# An antibody against an MGMT family protein, swap by swap

An arginine on one of the target's helices sits where the two chains of the antibody meet, touched by both VH and VL. The target is an MGMT family protein from Bacteroidota, and the binder is an Fv that covers this helix and the loops beside it. All structures and outcomes here are predictions from a structural model, plausible but untested by experiment.

Target sequence: MKRPFSPDTPPTRYDREDFRRQVYQVVRAIPRGRVLSYGGIARLIGHPSRARAVGTALKNAPEGIPCHRVVDSRGRIVPGWPRQRELLEGEGVRFSDEVRVDMRRCAWDFDQE

Starting design: VH: QVQLQESGPGLVKPSETLSLTCTVSGFSVSLDFWHWVRQAPGKGLEWLGVIYSIKVAIYNTPFTSRLTISVDTSKNQFSLKLSSVTAADTAVYYCARGDADGLSHWGQGTLVTVSS VL: EIVLTQSPDFQSVTPKEKVTITCRASQSVDTALHWYQQKPDQSPKLLIKHASKLESGIPSRFSGSGSGTDFTLTINSLEAEDAATYYCQQDYDPQVTFGQGTKLEIK

Here is the predicted structure of the unmutated complex.
Amino acid sequence: MKRPFSPDTPPTRYDREDFRRQVYQVVRAIPRGRVLSYGGIARLIGHPSRARAVGTALKNAPEGIPCHRVVDSRGRIVPGWPRQRELLEGEGVRFSDEVRVDMRRCAWDFDQE
Amino acid sequence: QVQLQESGPGLVKPSETLSLTCTVSGFSVSLDFWHWVRQAPGKGLEWLGVIYSIKVAIYNTPFTSRLTISVDTSKNQFSLKLSSVTAADTAVYYCARGDADGLSHWGQGTLVTVSS
Amino acid sequence: EIVLTQSPDFQSVTPKEKVTITCRASQSVDTALHWYQQKPDQSPKLLIKHASKLESGIPSRFSGSGSGTDFTLTINSLEAEDAATYYCQQDYDPQVTFGQGTKLEIK
């Protein structure tokens, strides 16, 4: 299957509600056993400078959004969320240390095949 | 108020491409998730794939080599193409709107028969 | 692939009775499990979302419960109009799957 995203998608007009919904769409698309970074999500939706806003959107995500599949650029999980590691390990995600996902193995690769 | 309607040929010859369009009214196809689901006569529901408004498509694994789902925001439509069809692809095809809460809206379905 | 197995495949039921349909997932789907009703020659209709939340406009005799791998749809006092096929569906993984269906008929 061809690459589902263009990494060079031009920035879209910023609307806070549309941005939040697009964050949830990207996060819903992350396969079980894979992760993405906040910055990676921001880039995919055309707002590469808004990684913090991704974090804010996920803080108040509705039920059913797999927020546990989102980590920082180095693979660090959310401090103070002990179940995040449990959920990720239950999906087969490997950790390189106590708080970091092995991003080489587990980051979602949008270029299929 | 949200309505989905499938359209396309009801008869397709073996080895050709099945092509369907879902027209969405009352809601923007640029939002939410857009699914195709089919049901062979007398059988259960089979999920084919989803396209997100950000143009990410995810396909049911057996279909990845034959299936393309695309969106046309200017017409408020999304589409399905299934290549190299056989009699096993005869089914009612549904389009559906998904959000965080399952498949909330469905089209009425269109029967596609694959026959010589 | 997350396989959903429903039980029973078929049940002949009397109006006013309580009906229970189960769905078992091959791996945990947390609460990302939804239930649909499909009447003959109709499109599926969402009944229950997130295992236990009743969709707007659905009669309160329908309820859902469960999390992880074991889920139940209950019809507390069956009505004749509830004769249909019922499906569970998970979206815990983007590879969506449906159960094989449970057909309810009226005796």

Numbering is sequential along each chain and follows no antibody scheme. Binder residues carry the label VH or VL, and unlabelled residues, such as that arginine, R28, belong to the target. Each mutant is built on the running best and compared with it, beginning with the starting design.

## The target's G64 loop and central helix

The first mutant swaps A to N at position 32 of VL, in CDR-L1, and the modelled interface improves. The alanine makes no lasting contact with the target, whereas the asparagine forms a hydrogen bond to the backbone of G64. Glycine offers only its backbone as a partner, and a short amide appears to have the reach and polarity to use it. This mutant becomes the running best, and VL N32 is carried forward.

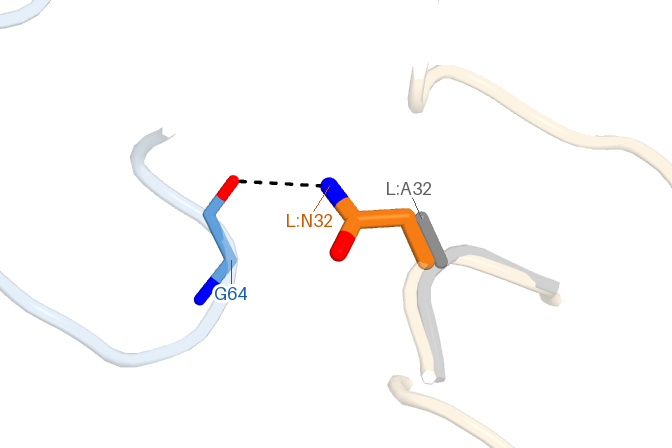
The swap of A to N at VL position 32 beside target G64, with the old side chain in gray, the new one in orange and the target in blue. Here and below, any dashes link polar atoms that lie close in one sampled model; only those that persist from model to model count as bonds in the text.

Two VH swaps come together, F to R at position 33 in CDR-H1 and I to H at position 54 in CDR-H2. Predicted affinity is far lower. In the running best, the phenylalanine lies against Q25 and R28, and the isoleucine against F5 and Q22. The mutant cannot be placed reliably on the target, so its contacts are unknown. A positive charge beside R28 is a plausible problem, as is a more polar side chain near F5, but the two effects cannot be separated.

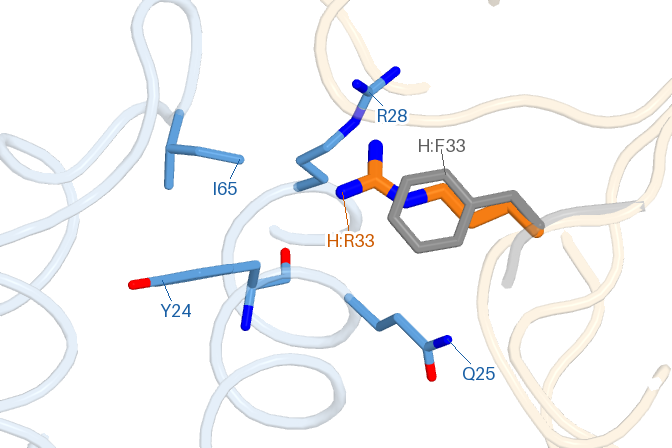
F to R at VH position 33, overlaid on the earlier pose, with target Y24, Q25, R28 and I65.

With D to W at position 101 of VH, in CDR-H3, the mutant underperforms in silico. The aspartate has no steady partner on the target, and the tryptophan only grazes P62 and E63. A large hydrophobic ring generally pays off when it is buried, and this polar edge probably gives it too little cover.

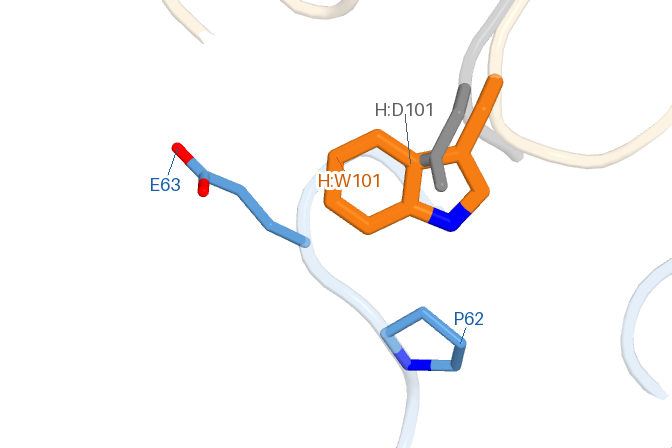
D to W at VH position 101, near target P62 and E63.

Swapping D to Q at position 91 of VL, in CDR-L3, gives a design that is inferior by the score. The aspartate forms a salt bridge with R28. The glutamine hydrogen-bonds to R28 through its own backbone, and the binder shifts on the target. A neutral amide cannot balance the arginine's charge, which likely accounts for the loss.

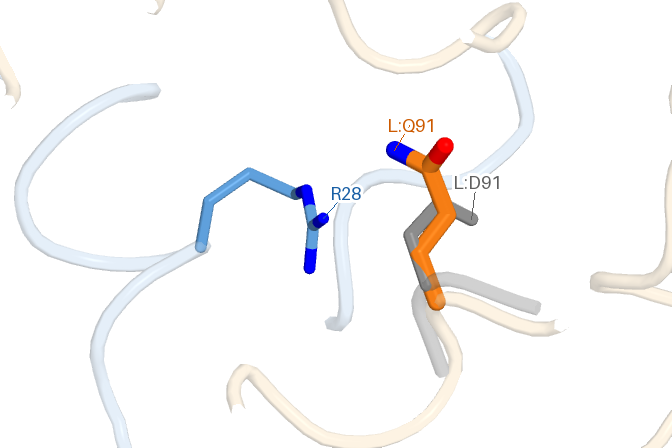
D to Q at VL position 91, with target R28.

The next mutant combines S to Y at position 53 with I to L at position 58, both in CDR-H2 of VH. The modelled interface deteriorates sharply. The serine hydrogen-bonds to Q25 through both side chain and backbone, while the tyrosine rests against Q22 in a shifted pose. The isoleucine sits against A29, which the leucine only brushes. The ring may be too bulky for the serine's close polar fit, though either swap could contribute.

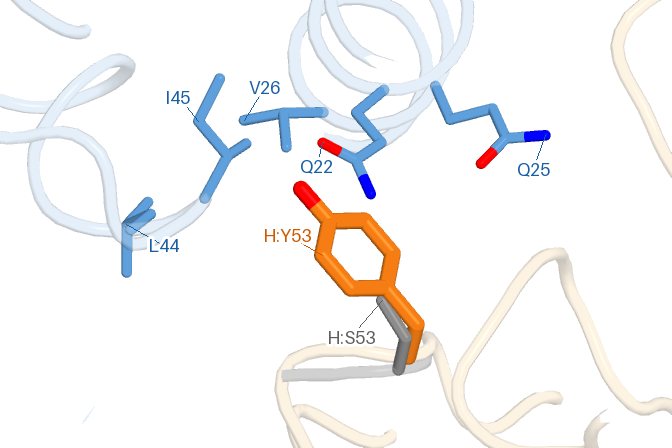
S to Y at VH position 53, with the old binder overlaid on the new pose, among target Q22, Q25, V26, L44 and I45.

## The end of the helix and the neighbouring loops

When the swap is Y to P at position 92 of VL, in CDR-L3, predicted affinity falls steeply. The tyrosine lies against R32, H68 and E91, hydrogen-bonds to E91, and bonds to R69 through its backbone. No dependable pose emerges with proline. It lacks the aromatic ring, the hydroxyl and the backbone NH, and it restricts the loop's shape, so it probably disturbs several interactions at once.

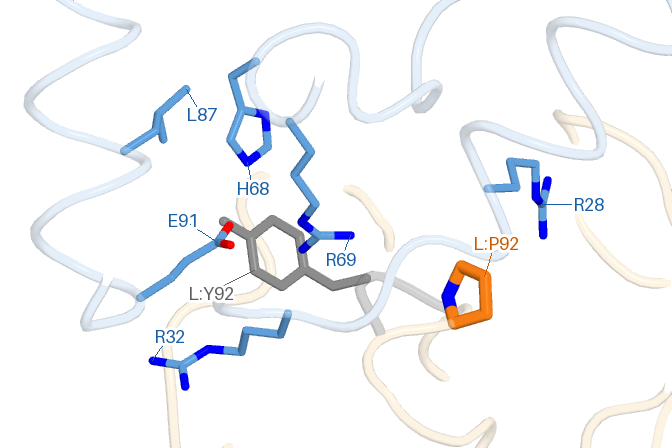
Y to P at VL position 92, overlaid on the earlier pose, with target residues including R32, H68, R69 and E91.

A mutant carrying Y to F at position 52 and Y to L at position 59, both in CDR-H2 of VH, is inferior by the score. The phenylalanine touches Q25 and A29 just as the tyrosine does, and neither residue at VH position 59 has a steady target contact. The contacts do not explain the result, and neither swap can be singled out.

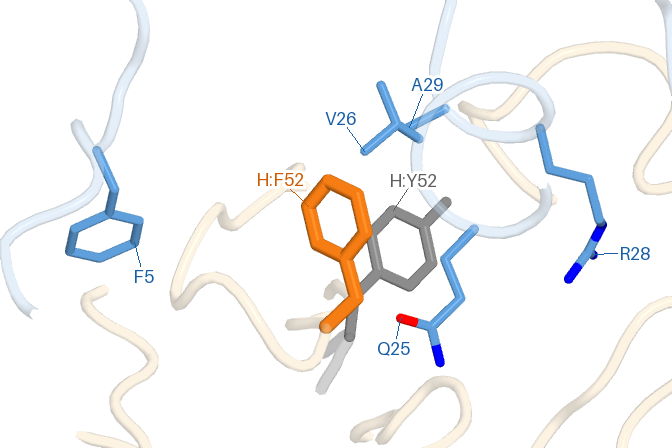
Y to F at VH position 52, with target F5, Q25, V26, R28 and A29.

Changing T to Q at position 31 of VL, in CDR-L1, lowers predicted affinity. Both side chains make only glancing contact with E63. The longer one gains no new partner, but the contacts give no clear reason why it fares worse.

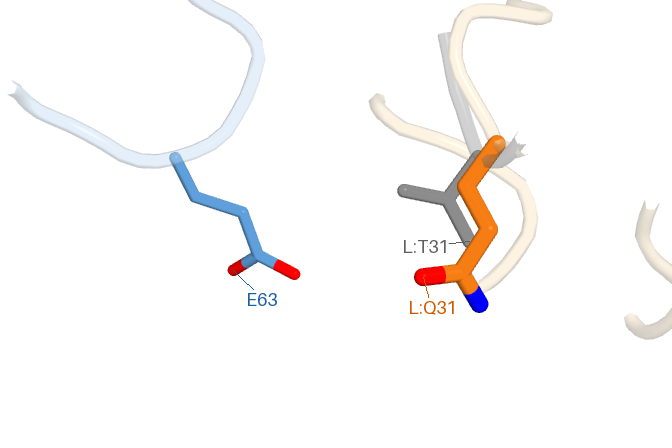
T to Q at VL position 31, beside target E63.

With P to Y at position 94 of VL, in CDR-L3, the design underperforms in silico by a wide margin. The proline nestles against A29, I30 and P31, where the target's helix runs into a loop. The model finds no convincing placement for the mutant. A compact ring that also stiffens the binder's loop seems to suit this corner, and tyrosine is neither compact nor stiffening.

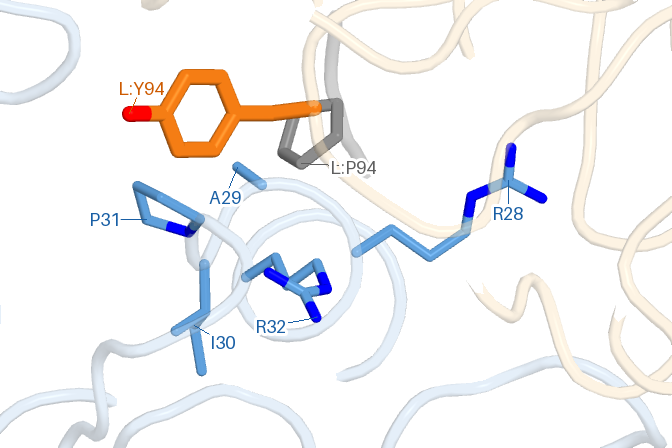
P to Y at VL position 94, overlaid on the earlier pose, along target R28 to R32.

Pairing F to D at position 33 of VH with P to D at position 94 of VL gives a mutant that is far inferior by the score. The original rings cover Q25 and R28 on the VH side and A29 to P31 on the VL side, and the mutant's pose is too uncertain to read. Aspartate might look like a natural partner for R28, but both swaps trade nonpolar surface for a charge that is costly to take out of water. That may be the cause, although the share of each swap is unknown.

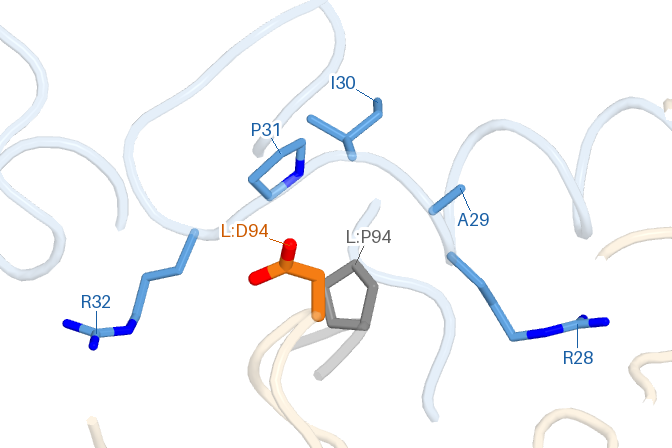
P to D at VL position 94, with target R28, A29, I30, P31 and R32.

The swap of Y to W at position 52 of VH makes predicted affinity much lower. The tyrosine lies on the helix at Q25 and A29, whereas the tryptophan mutant has no trustworthy pose. The larger double ring may not fit there. Phenylalanine at this position also appears in a losing mutant, though with a second swap, so aromatic character alone does not seem sufficient.

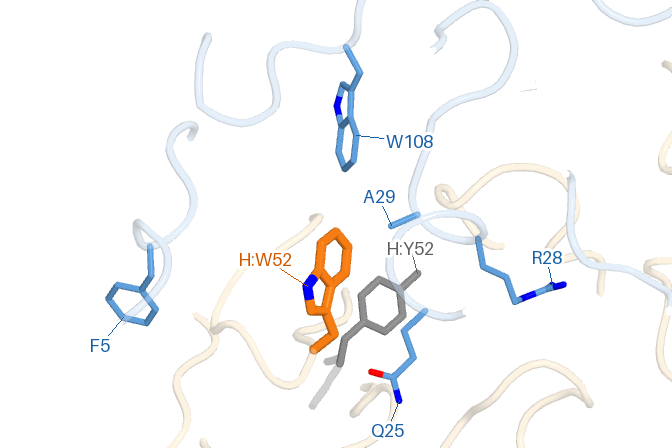
Y to W at VH position 52, with target F5, Q25, R28, A29 and W108.

## Polar contacts at E63, R28 and Q25

After a swap of H to N at position 50 of VL, in CDR-L2, the modelled interface deteriorates. Both residues rest against E63, so the contacts leave the difference unexplained. The histidine ring may simply offer the glutamate a broader surface than the small amide does.

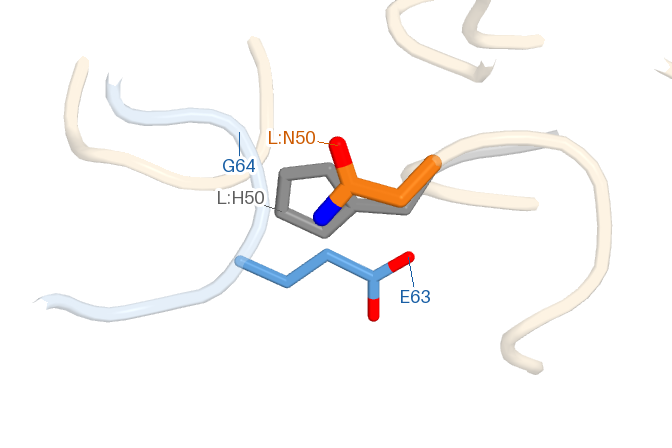
H to N at VL position 50, beside target E63 and G64.

The mutant with D to L at position 99 of VH, in CDR-H3, underperforms in silico. The aspartate's backbone hydrogen-bonds to R28, while the leucine meets Q22 and Q25 with the binder in a different pose. Even a backbone bond can depend on the side chain. Here the aspartate may help to shape the loop, or its charge may favor a place near the arginine.

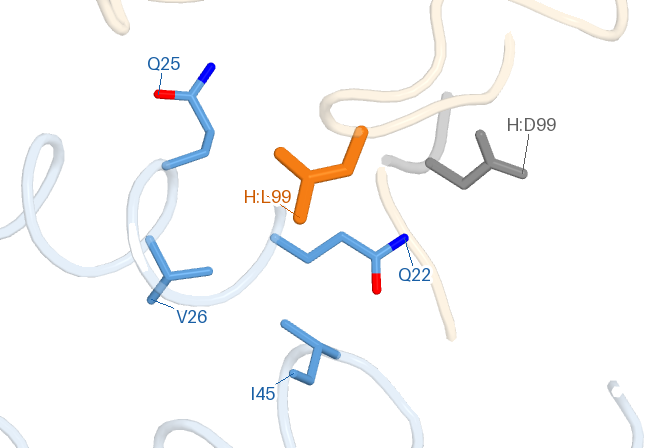
D to L at VH position 99, with the old binder overlaid on the new pose, near target Q22, Q25, V26 and I45.

For D to N at position 32 of VH, in CDR-H1, predicted affinity is lower. The aspartate bonds to Q25 through its backbone. With asparagine the binder adopts another pose, in which this residue's backbone bonds to the backbones of R43 and L44, and its side chain to the backbone of L44. The two side chains are nearly the same size, which suggests that the charge helps to orient the binder. New hydrogen bonds need not be a gain when the whole binder has moved.

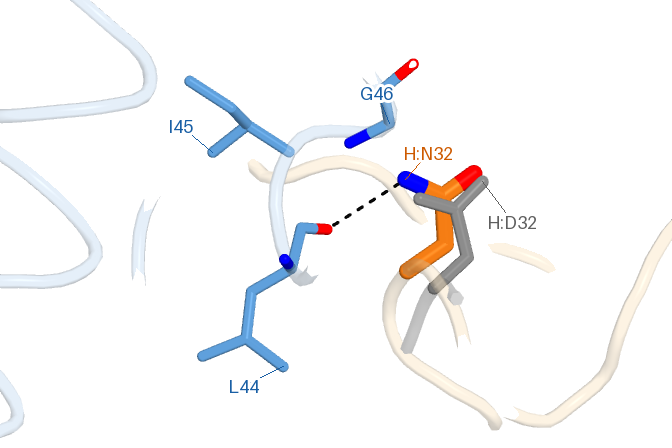
D to N at VH position 32, with the old binder overlaid on the new pose, near target L44, I45 and G46.

## The helix face from Q25 to A29

Two VH swaps, F to Y at position 33 in CDR-H1 and A to T at position 57 in CDR-H2, give a mutant that outperforms the running best in silico. The tyrosine keeps the ring's contacts with Q25 and R28, and neither alanine nor threonine touches the target steadily. Nearby, VH I54 now lies against Q25 and bonds to it through its backbone. Unlike the arginine and aspartate tried at VH position 33, tyrosine preserves the aromatic face, and its hydroxyl may suit the polar surroundings. The gain still belongs to the pair, and both swaps are carried forward.

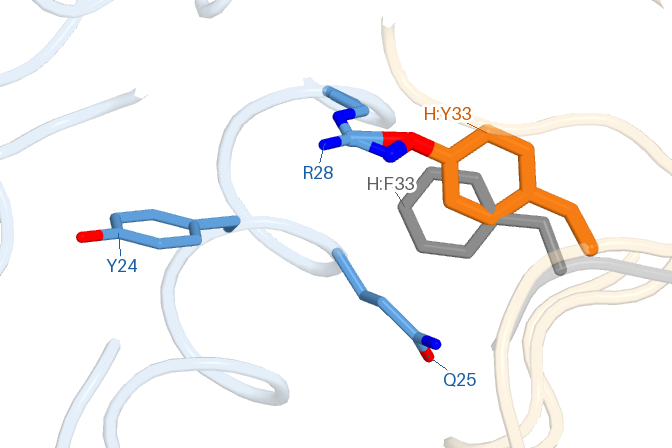
F to Y at VH position 33, with target Y24, Q25 and R28.

Swapping I to Y at position 58 of VH, in CDR-H2, raises predicted affinity. The tyrosine stays against A29 and adds a hydrogen bond to its backbone, which the side chains of isoleucine and the earlier leucine cannot make. Other contacts change too: VH F27 meets R21, VH L31 meets D18, and VH I54 leaves Q22 and Q25 for L44. The new bond probably helps, though this wider adjustment may also contribute. The mutant becomes the running best.

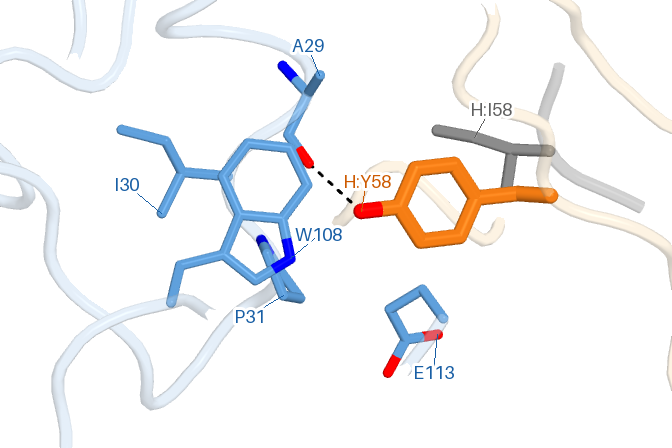
I to Y at VH position 58, with target A29, I30, P31, W108 and E113.

## The whole interface

The best design overall carries A to N at VL position 32, together with F to Y at position 33, A to T at position 57 and I to Y at position 58 of VH. It is far superior to the starting design by the score, and its interface is predicted with confidence.

Final design: VH: QVQLQESGPGLVKPSETLSLTCTVSGFSVSLDYWHWVRQAPGKGLEWLGVIYSIKVTYYNTPFTSRLTISVDTSKNQFSLKLSSVTAADTAVYYCARGDADGLSHWGQGTLVTVSS VL: EIVLTQSPDFQSVTPKEKVTITCRASQSVDTNLHWYQQKPDQSPKLLIKHASKLESGIPSRFSGSGSGTDFTLTINSLEAEDAATYYCQQDYDPQVTFGQGTKLEIK

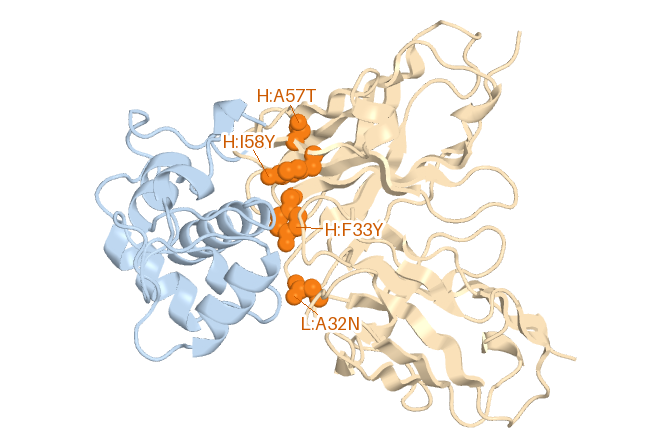
The whole final complex, with the target in pale blue, the binder in pale orange and the side chains that differ from the start as orange spheres.

The predictions favor a binder that meets R28 with both a negative charge and aromatic rings. VL D91 supplies the salt bridge, while VH Y33 and VH Y52 lie across Q25 and R28, with VH Y33 also hydrogen-bonding to the arginine in the final model. Along the same helix, the favored design keeps a small hydrogen-bonding serine at VH position 53 and aspartates at VH positions 32 and 99. VH D32 ends up in a salt bridge with R21.

Where the helix ends, the predictions favor a compact proline at VL position 94 and a tyrosine at VL position 92, spanning R32, H68 and E91. They also favor polar side chains that reach the target's backbone, as VH Y58 does at A29 and VL N32 does at G64. Beside E63, VL H50 and VL T31 are preferred to the amides tried in their place.

The changes to avoid, on these predictions, are removing the binder's negative charges along the helix, putting tryptophan at VH position 52 or 101, and replacing VL Y92 with proline or VL P94 with a bulky ring. Charged residues at VH position 33 or VL position 94, and a large ring at VH position 53, also look unfavorable, although that evidence comes only from paired swaps.